Biochemist: What surface does the nanobody cover on our target, a bacterial polymerase nucleotidyl transferase domain-containing protein?

Target: MKLSREEEIWLRAYCDELKKQLPGQIDRLSVFGSKARGKTHLESDLDILVIINSENASQKREARRIGYFLAADGKVIPSIIAYSRQEWDRRKSSGSSFRRAVERDEVRIL

Starting nanobody: EVQLVESGGGVVQPGGSLRLSCAASGSIDSDNLMAWYRQAPGKQRELVALIFDDGKTDSADSVKGRFTISRVNAKDTVYLQMNSLRPEDTALYYCYMGDLDEDDGDKYWGQGTLVTVSS

Computed backbone of the complex, before any changes:
């Protein structure tokens, strides 16, 4: 995994803010995609997966909102995908190629 | 594939209003986030406003109360209503779409539309 200094600062802030605003509700936070594989391009997005313990759609939205506005100054441009645990588990049962690709490359942060 | 085309930019006096449009075309997933970003000369691209697939919105503190993001029911067009414009709002405005259900979490950017606020 190769992250810029700004991406590391954002990721730490994101972890801290998720714990503060959504305590006990985050099952997983991972980096995936090219940055998890150690490939970095200028203006590449930072791909983030968040798994939420709640089936409530508002918690997925809140997790994403927190991350996007922490990066509002544009030093980092995250791409945040949020699933409930049930939605994530269904992708294992269905044989999702997306889930397999993420699991191959992901770096877990939480 | 999704293509985003912005329009509605122009020159306006301080205190004026503009409405930006972003037309999305192609294979659009129902689970997406759309946003407006802006980039002033010599500055980083910054987030202006978000709209989620359930219609909930949020905006940056610098534009809160002045700018409103909205989406048409068909979800093929997103708007940014900009009121009480200030010179510091001068920027190239970009439409963004983050697709939640595509493999690799596809992301799309428009080419931008220029807004100039000057007296």

Structural biologist: It covers a target helix bearing Arg61, Arg64, Arg65, Tyr68 and Phe69, and a neighbouring patch around Asp45, Asp47 and Ser79. Numbering is sequential along each chain, rather than by an antibody scheme. However plausible they look, all structures and outcomes here are computed, not measured.

Biochemist: After Asn32→Gln/Lys56→Tyr in the nanobody, does predicted binding go down?

Structural biologist: No, it goes up, making this the running best. In CDR2, Lys56 lies against target Arg61, whereas Tyr56 reaches Arg65 too. An aromatic ring plausibly suits those arginines better than another positive charge. Position 32, in CDR1, makes no steady contact either way, but neither swap is tested alone.

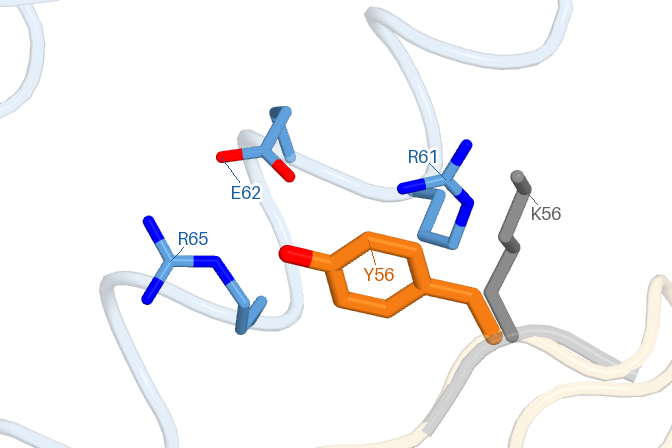
Lys56→Tyr near target Arg61, Glu62 and Arg65, with the old side chain gray, the new one orange and target residues blue. Only one of the repeated predictions is pictured each time, with dashes for its possible hydrogen bonds; only those that persist from model to model count as bonds in the text.

Biochemist: Would replacing the running best with Asp58→Trp/Asp101→Trp improve the predicted binding?

Structural biologist: No, it is a large setback, with no reliable pose. Asp58 in CDR2 forms a salt bridge with target Arg65 and rests on Phe69, while Asp101 in CDR3 contacts target Tyr83. Tryptophan adds bulk and removes the charge at both sites, and either swap could be responsible.

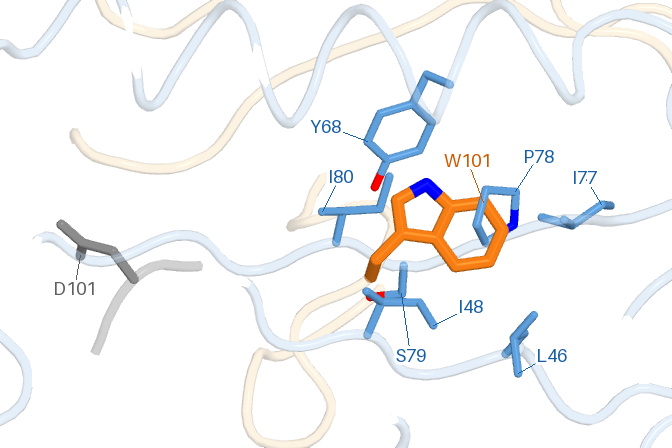
Asp101→Trp laid onto the earlier pose, near target Tyr68, Ile77 and Ser79.

Biochemist: In the model, does Tyr56→Gln/Asp58→Trp tighten or loosen the complex?

Structural biologist: It loosens it greatly, leaving the nanobody's placement uncertain. The ring lying against target Arg61 and Arg65 is removed along with the acid that pairs with Arg65, which probably leaves that arginine poorly partnered.

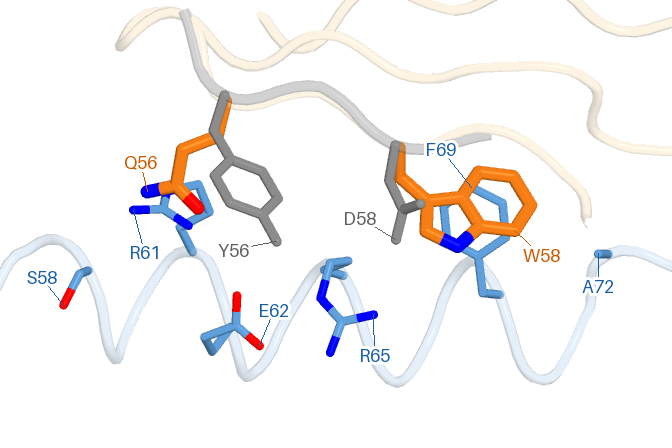
Tyr56→Gln/Asp58→Trp laid onto the earlier pose, near target Arg61, Arg65 and Phe69.

Biochemist: Both charges are kept in Asp54→Glu/Lys107→Arg. Does predicted binding drop?

Structural biologist: Yes, it drops. Glu54 in CDR2 retains the salt bridge to target Arg61. In CDR3, Lys107 pairs with target Asp45 and Asp47, but Arg107 gives up Asp47 and hydrogen-bonds to the Ile77 backbone. Nanobody Asp99 also loses its hydrogen bond to target Ser79. Despite new contacts elsewhere, the longer side chains seem to fit less well.

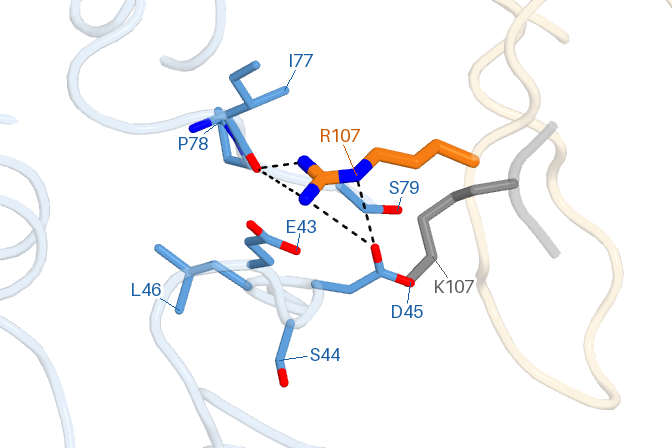
Lys107→Arg near target Asp45, Ile77 and Ser79.

Biochemist: Would Leu33→Tyr/Asp58→Leu be a predicted improvement on the running best?

Structural biologist: No, it fares far worse and finds no convincing pose. Leu33 in CDR1 sits against target Tyr68, where a bigger ring may not fit. Leucine at 58 could in principle cover target Phe69, but cannot balance the charge of Arg65.

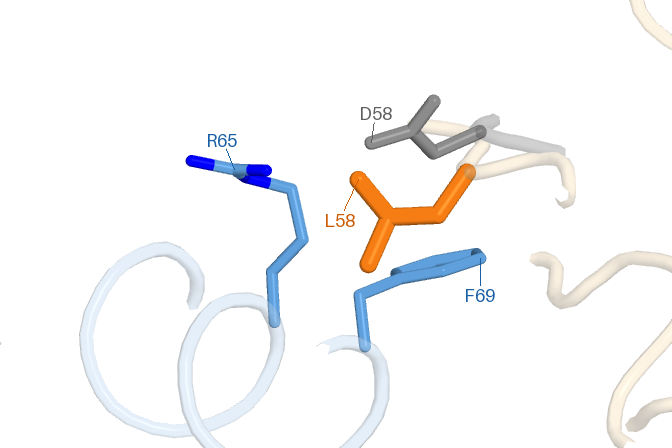
Asp58→Leu laid onto the earlier pose, near target Arg65 and Phe69.

Biochemist: Does Phe52→Leu/Tyr56→Phe make the modelled complex tighter or looser?

Structural biologist: Much looser, with no dependable pose. Phe52 in CDR2 spreads across target Arg61, Arg64 and Arg65, and leucine lacks its flat face. Position 56 loses only a hydroxyl, so I suspect the swap at 52, though this pair cannot separate them.

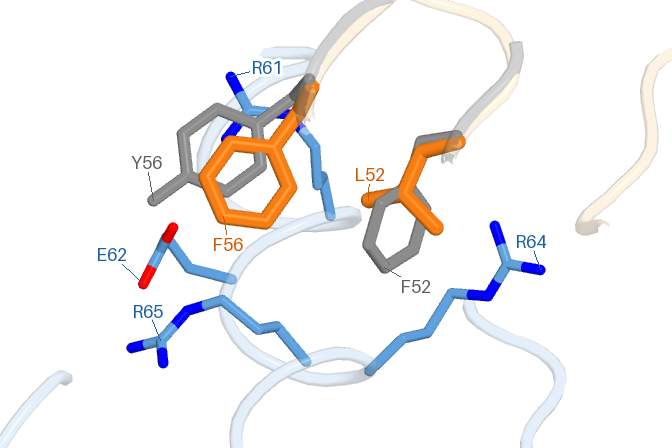
Phe52→Leu/Tyr56→Phe laid onto the earlier pose, near target Arg61, Arg64 and Arg65.

Biochemist: With Tyr56→His/Asp58→Ser, is binding expected to fall?

Structural biologist: Yes, steeply, and the model cannot place the nanobody with confidence. Histidine offers target Arg61 and Arg65 a smaller ring, and serine cannot form a salt bridge with Arg65. Since small and bulky replacements at 58 both accompany losses, charge may matter more there than size.

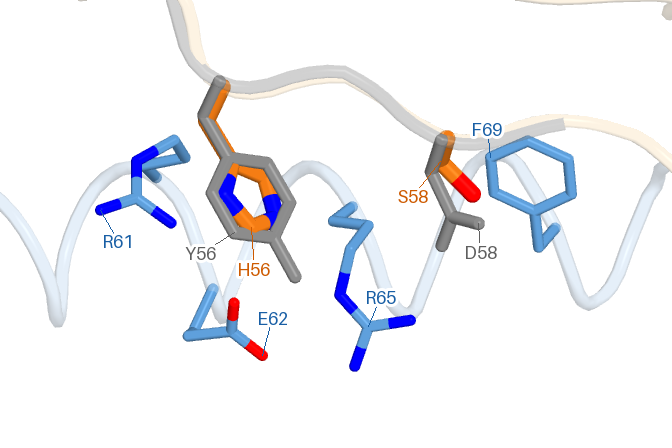
Tyr56→His/Asp58→Ser laid onto the earlier pose, near target Arg61, Arg65 and Phe69.

Biochemist: Do the predictions favor Asp54→Ser/Lys107→Glu over the running best?

Structural biologist: No, it is a major setback, without a trustworthy pose. Serine removes the acid paired with target Arg61. Glutamate puts a negative charge where lysine meets target Asp45 and Asp47, likely turning attraction into repulsion.

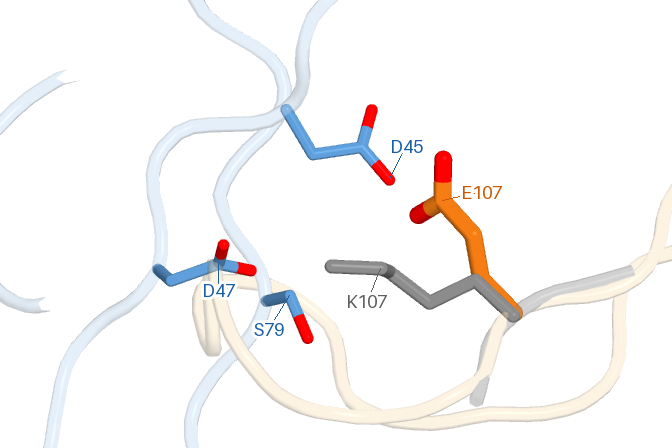
Lys107→Glu laid onto the earlier pose, near target Asp45, Asp47 and Ser79.

Biochemist: What about Phe52→Leu/Tyr56→Glu: does the computed complex tighten or loosen?

Structural biologist: It loosens sharply, and no clear pose emerges. Glutamate might seem a natural partner for target Arg61 and Arg65, but both rings covering those arginines are gone. The added charge apparently cannot make up for them.

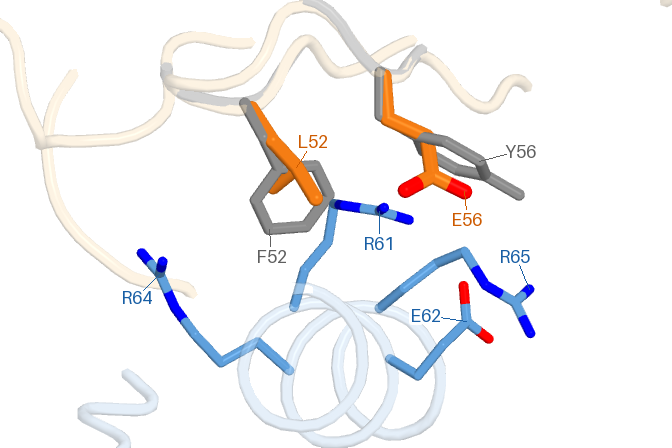
Phe52→Leu/Tyr56→Glu laid onto the earlier pose, near target Arg61, Arg64 and Arg65.

Biochemist: Does predicted binding weaken after Leu33→Val/Asp104→Ala?

Structural biologist: Yes, it weakens. The shorter Val33 still meets target Tyr68. In CDR3, Asp104 only grazes target Phe98, and alanine makes no lasting contact. Elsewhere, nanobody Leu100 gains target Arg64 while Asp99 loses target Ser79. These small shifts offer no clear explanation.

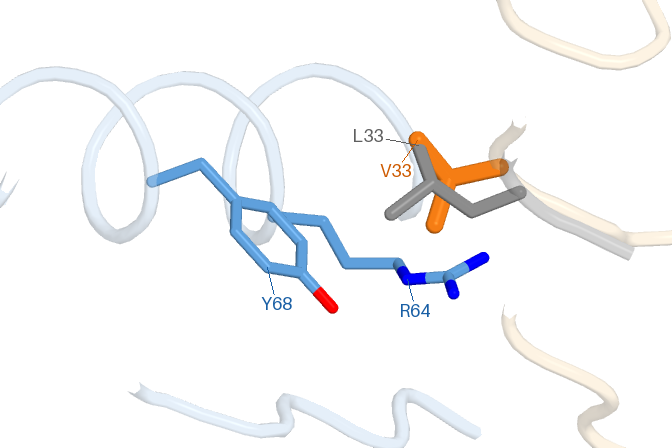
Leu33→Val near target Arg64 and Tyr68.

Biochemist: Would moving to Gly98→Val/Leu100→Ala, both in CDR3, improve our predicted binding?

Structural biologist: Yes, and it becomes the running best. Gly98 has no steady contact, whereas valine brushes target Tyr68, Ser79, Ile80 and Ile81. Ala100 keeps leucine's light touch on Ile81 and also grazes Tyr83. Framework Arg45 gains target Ile77, although the nanobody's Asp99 lets go of Ser79 and its Lys107 no longer forms a salt bridge with Asp45. Together, the swaps may seat the loop better on this largely hydrophobic strand.

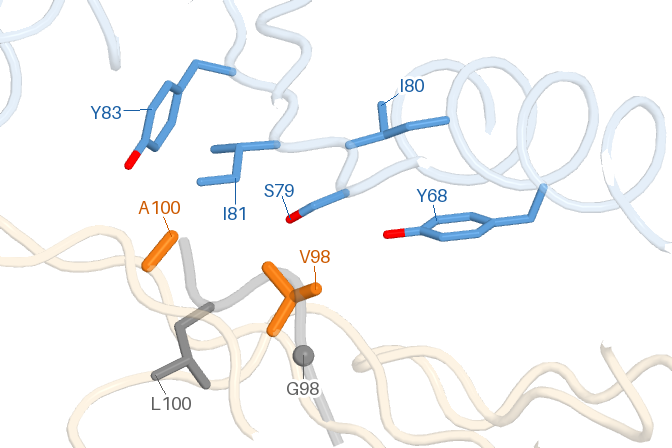
Gly98→Val/Leu100→Ala near target Tyr68, Ser79, Ile81 and Tyr83.

Biochemist: In the model, is the complex tighter or looser with Phe52→Ile/Asp101→Met?

Structural biologist: Looser. Ile52 keeps target Arg61 but loses Arg64 and Arg65, and nearby nanobody Asp54 loses its salt bridge to Arg61. Met101 skims target Tyr83 and Arg91 just as aspartate does. That points to the missing ring, consistent with the leucine designs.

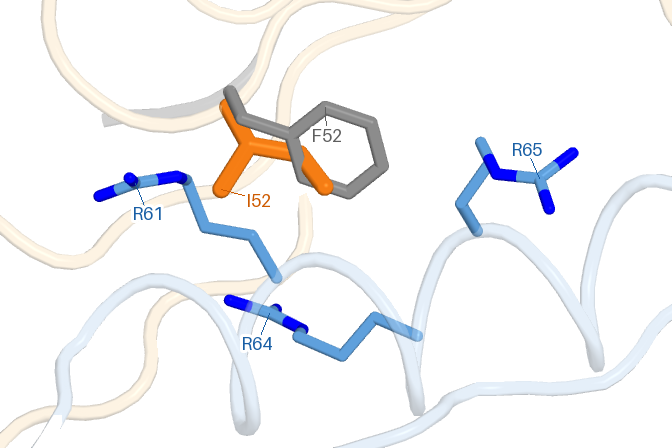
Phe52→Ile near target Arg61, Arg64 and Arg65.

Biochemist: After Ser59→Leu/Lys107→Gly, does predicted binding go down?

Structural biologist: No, it stays about level, and the running best stands. Position 59 in CDR2 hardly meets target Phe69 either way. Gly107 gives up the salt bridge to target Asp47, but its backbone hydrogen-bonds to Asp45, and the backbone of nanobody Gly105 bonds to target Ser79. The loop seems able to compensate, so lysine looks dispensable here.

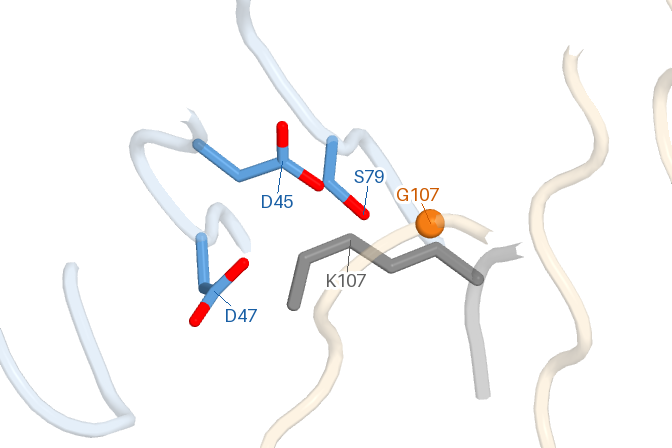
Lys107→Gly near target Asp45, Asp47 and Ser79.

Biochemist: Is Asp58→Asn/Tyr96→Glu expected to beat the running best?

Structural biologist: No, it falls far behind, with no credible pose. Asparagine has nearly aspartate's shape but no charge for target Arg65, which fits the other designs altering 58. However, Tyr96 in CDR3, which hydrogen-bonds to target Ser79, is replaced too and may share the blame.

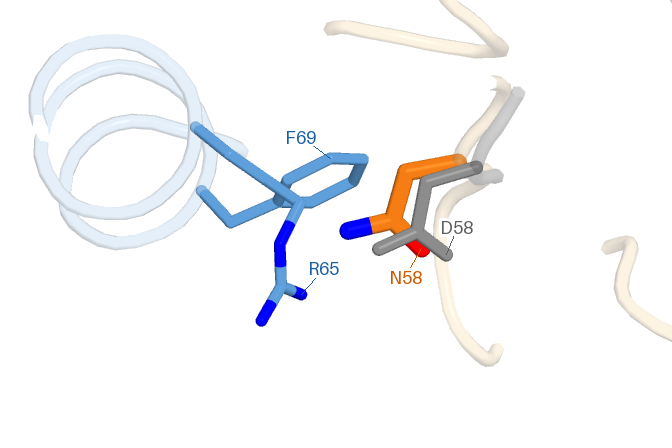
Asp58→Asn laid onto the earlier pose, near target Arg65 and Phe69.

Biochemist: Does Leu33→Ile/Asp54→Asn tighten or loosen the modelled complex?

Structural biologist: It loosens it greatly. Ile33 keeps target Tyr68 and adds Arg64, but Asn54 merely rests against Arg61, without the salt bridge. Nanobody Phe52 also slips off Arg64, and Tyr56 off Arg61. The acid at 54 may help hold CDR2 against the helix.

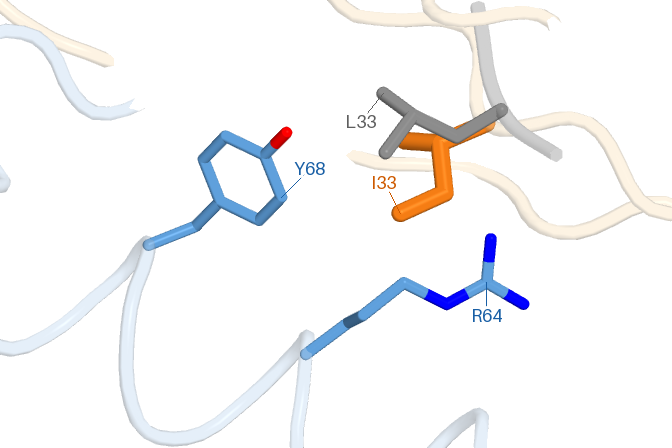
Leu33→Ile near target Arg64 and Tyr68.

Biochemist: Is predicted binding lower with Glu102→Gln/Gly105→Ala in CDR3?

Structural biologist: No, it is about the same, so we keep the running best. Glu102 hydrogen-bonds to target Ser94 and, through its backbone, Ser96, while glutamine only brushes Phe98. Ala105 settles against target Phe32 and Ile81, firmer than glycine's glancing contacts, and nanobody Gln32 gains a hydrogen bond to target Arg64. Gains and losses may cancel.

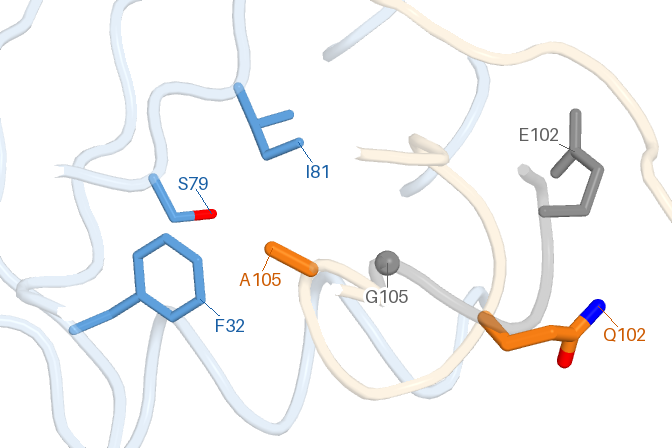
Glu102→Gln/Gly105→Ala near target Phe32, Ser79 and Ile81, with the old binder laid onto the new pose.

Biochemist: Would Val98→Trp/Asp103→Val, also in CDR3, be a predicted step up?

Structural biologist: No, a step down. Trp98 presses more fully on target Ser79, Ile80 and Ile81. Val103 meets target Phe98 but loses aspartate's backbone hydrogen bond to Ser97, and framework Arg45 leaves target Ile77. The added bulk may shift the loop at the expense of other contacts.

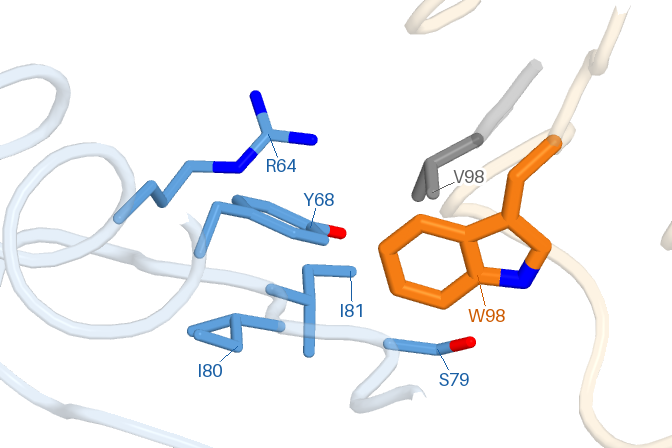
Val98→Trp near target Ser79, Ile80 and Ile81.

Biochemist: And does the model tighten or loosen with Tyr96→Ser/Glu102→Tyr?

Structural biologist: It loosens. Ser96 loses tyrosine's hydrogen bond to target Ser79. Tyr102 trades its bonds to target Ser94 and Ser96 for packing against Ile81 and Phe98, and nanobody Lys107 loses its salt bridge to target Asp47. The new packing apparently does not repay the lost polar contacts.

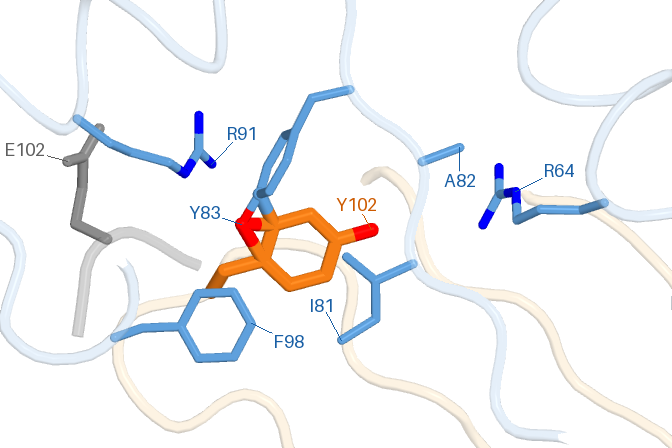
Glu102→Tyr near target Ile81, Tyr83 and Phe98, with the old binder laid onto the new pose.

Biochemist: After Glu102→Asp/Asp103→Tyr, does predicted binding decline?

Structural biologist: No, it rises, and this becomes the running best. Asp102 exchanges the hydrogen bond to target Ser94 for a salt bridge with Arg91, keeps Ser96, and bonds backbone to backbone with Ser97 and Phe98. Tyr103 retains the Ser97 bond and adds a backbone bond to Phe98. Nanobody Gln32 also gains target Arg64, and Phe52 gains Tyr68. The benefit may lie in how the loop's backbone lines up, though neither swap is isolated.

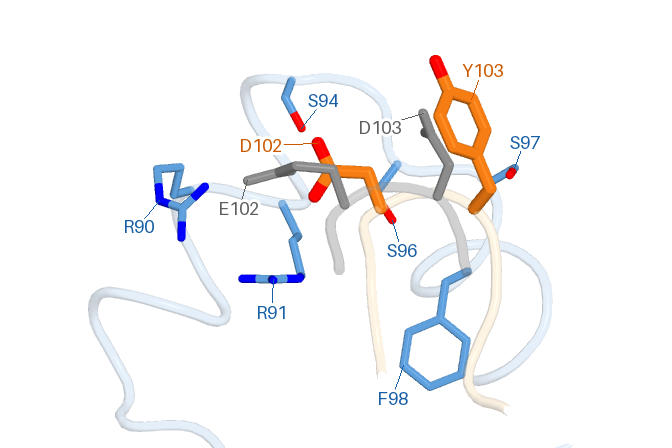
Glu102→Asp/Asp103→Tyr near target Arg91, Ser96, Ser97 and Phe98.

Biochemist: Which design is best overall?

Structural biologist: The one carrying Asn32→Gln/Lys56→Tyr/Gly98→Val/Leu100→Ala/Glu102→Asp/Asp103→Tyr. It is predicted to bind far better than the start, with a confidently modelled interface.

Final nanobody: EVQLVESGGGVVQPGGSLRLSCAASGSIDSDQLMAWYRQAPGKQRELVALIFDDGYTDSADSVKGRFTISRVNAKDTVYLQMNSLRPEDTALYYCYMVDADDYDGDKYWGQGTLVTVSS

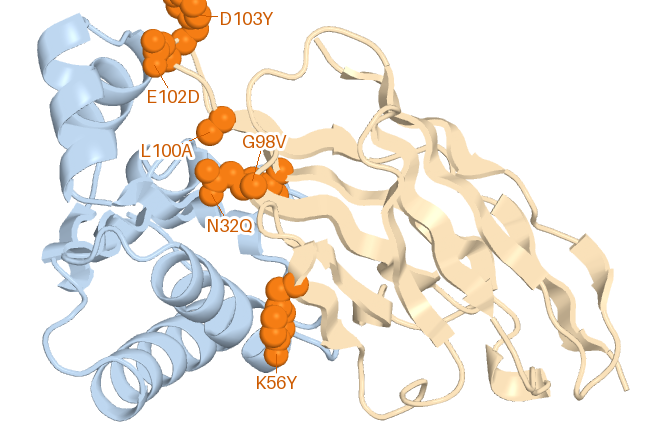
The final complex, with the target pale blue, the binder pale orange and side chains that differ from the start as orange spheres.

Biochemist: So what does this target want from a binder?

Structural biologist: The predictions favor acids and aromatic rings along its arginine-rich helix. Nanobody Asp54, Asp53 and Asp58 pair with target Arg61, Arg64 and Arg65 respectively, while Phe52 and Tyr56 lie across the arginines and Gln32 hydrogen-bonds to Arg64. The nanobody's leucines at 33, 47 and 50 cover target Tyr68, with the latter two also reaching Phe69.

In CDR3, they favor modest hydrophobic residues at 98 and 100 against target Ile81, tyrosine at 96, and Asp102 with Tyr103, supplying an acid for target Arg91 and backbone bonds along Ser96 to Phe98. Position 107, facing target Asp45 and Asp47, accepts lysine or glycine.

They argue against neutralizing nanobody 54 or 58, removing the rings at 52, 56 or 96, putting an acid at 107, or putting tryptophan at 98. Because every swap comes with a partner, these preferences are inferences, best supported where several designs agree, as at 52 and 58.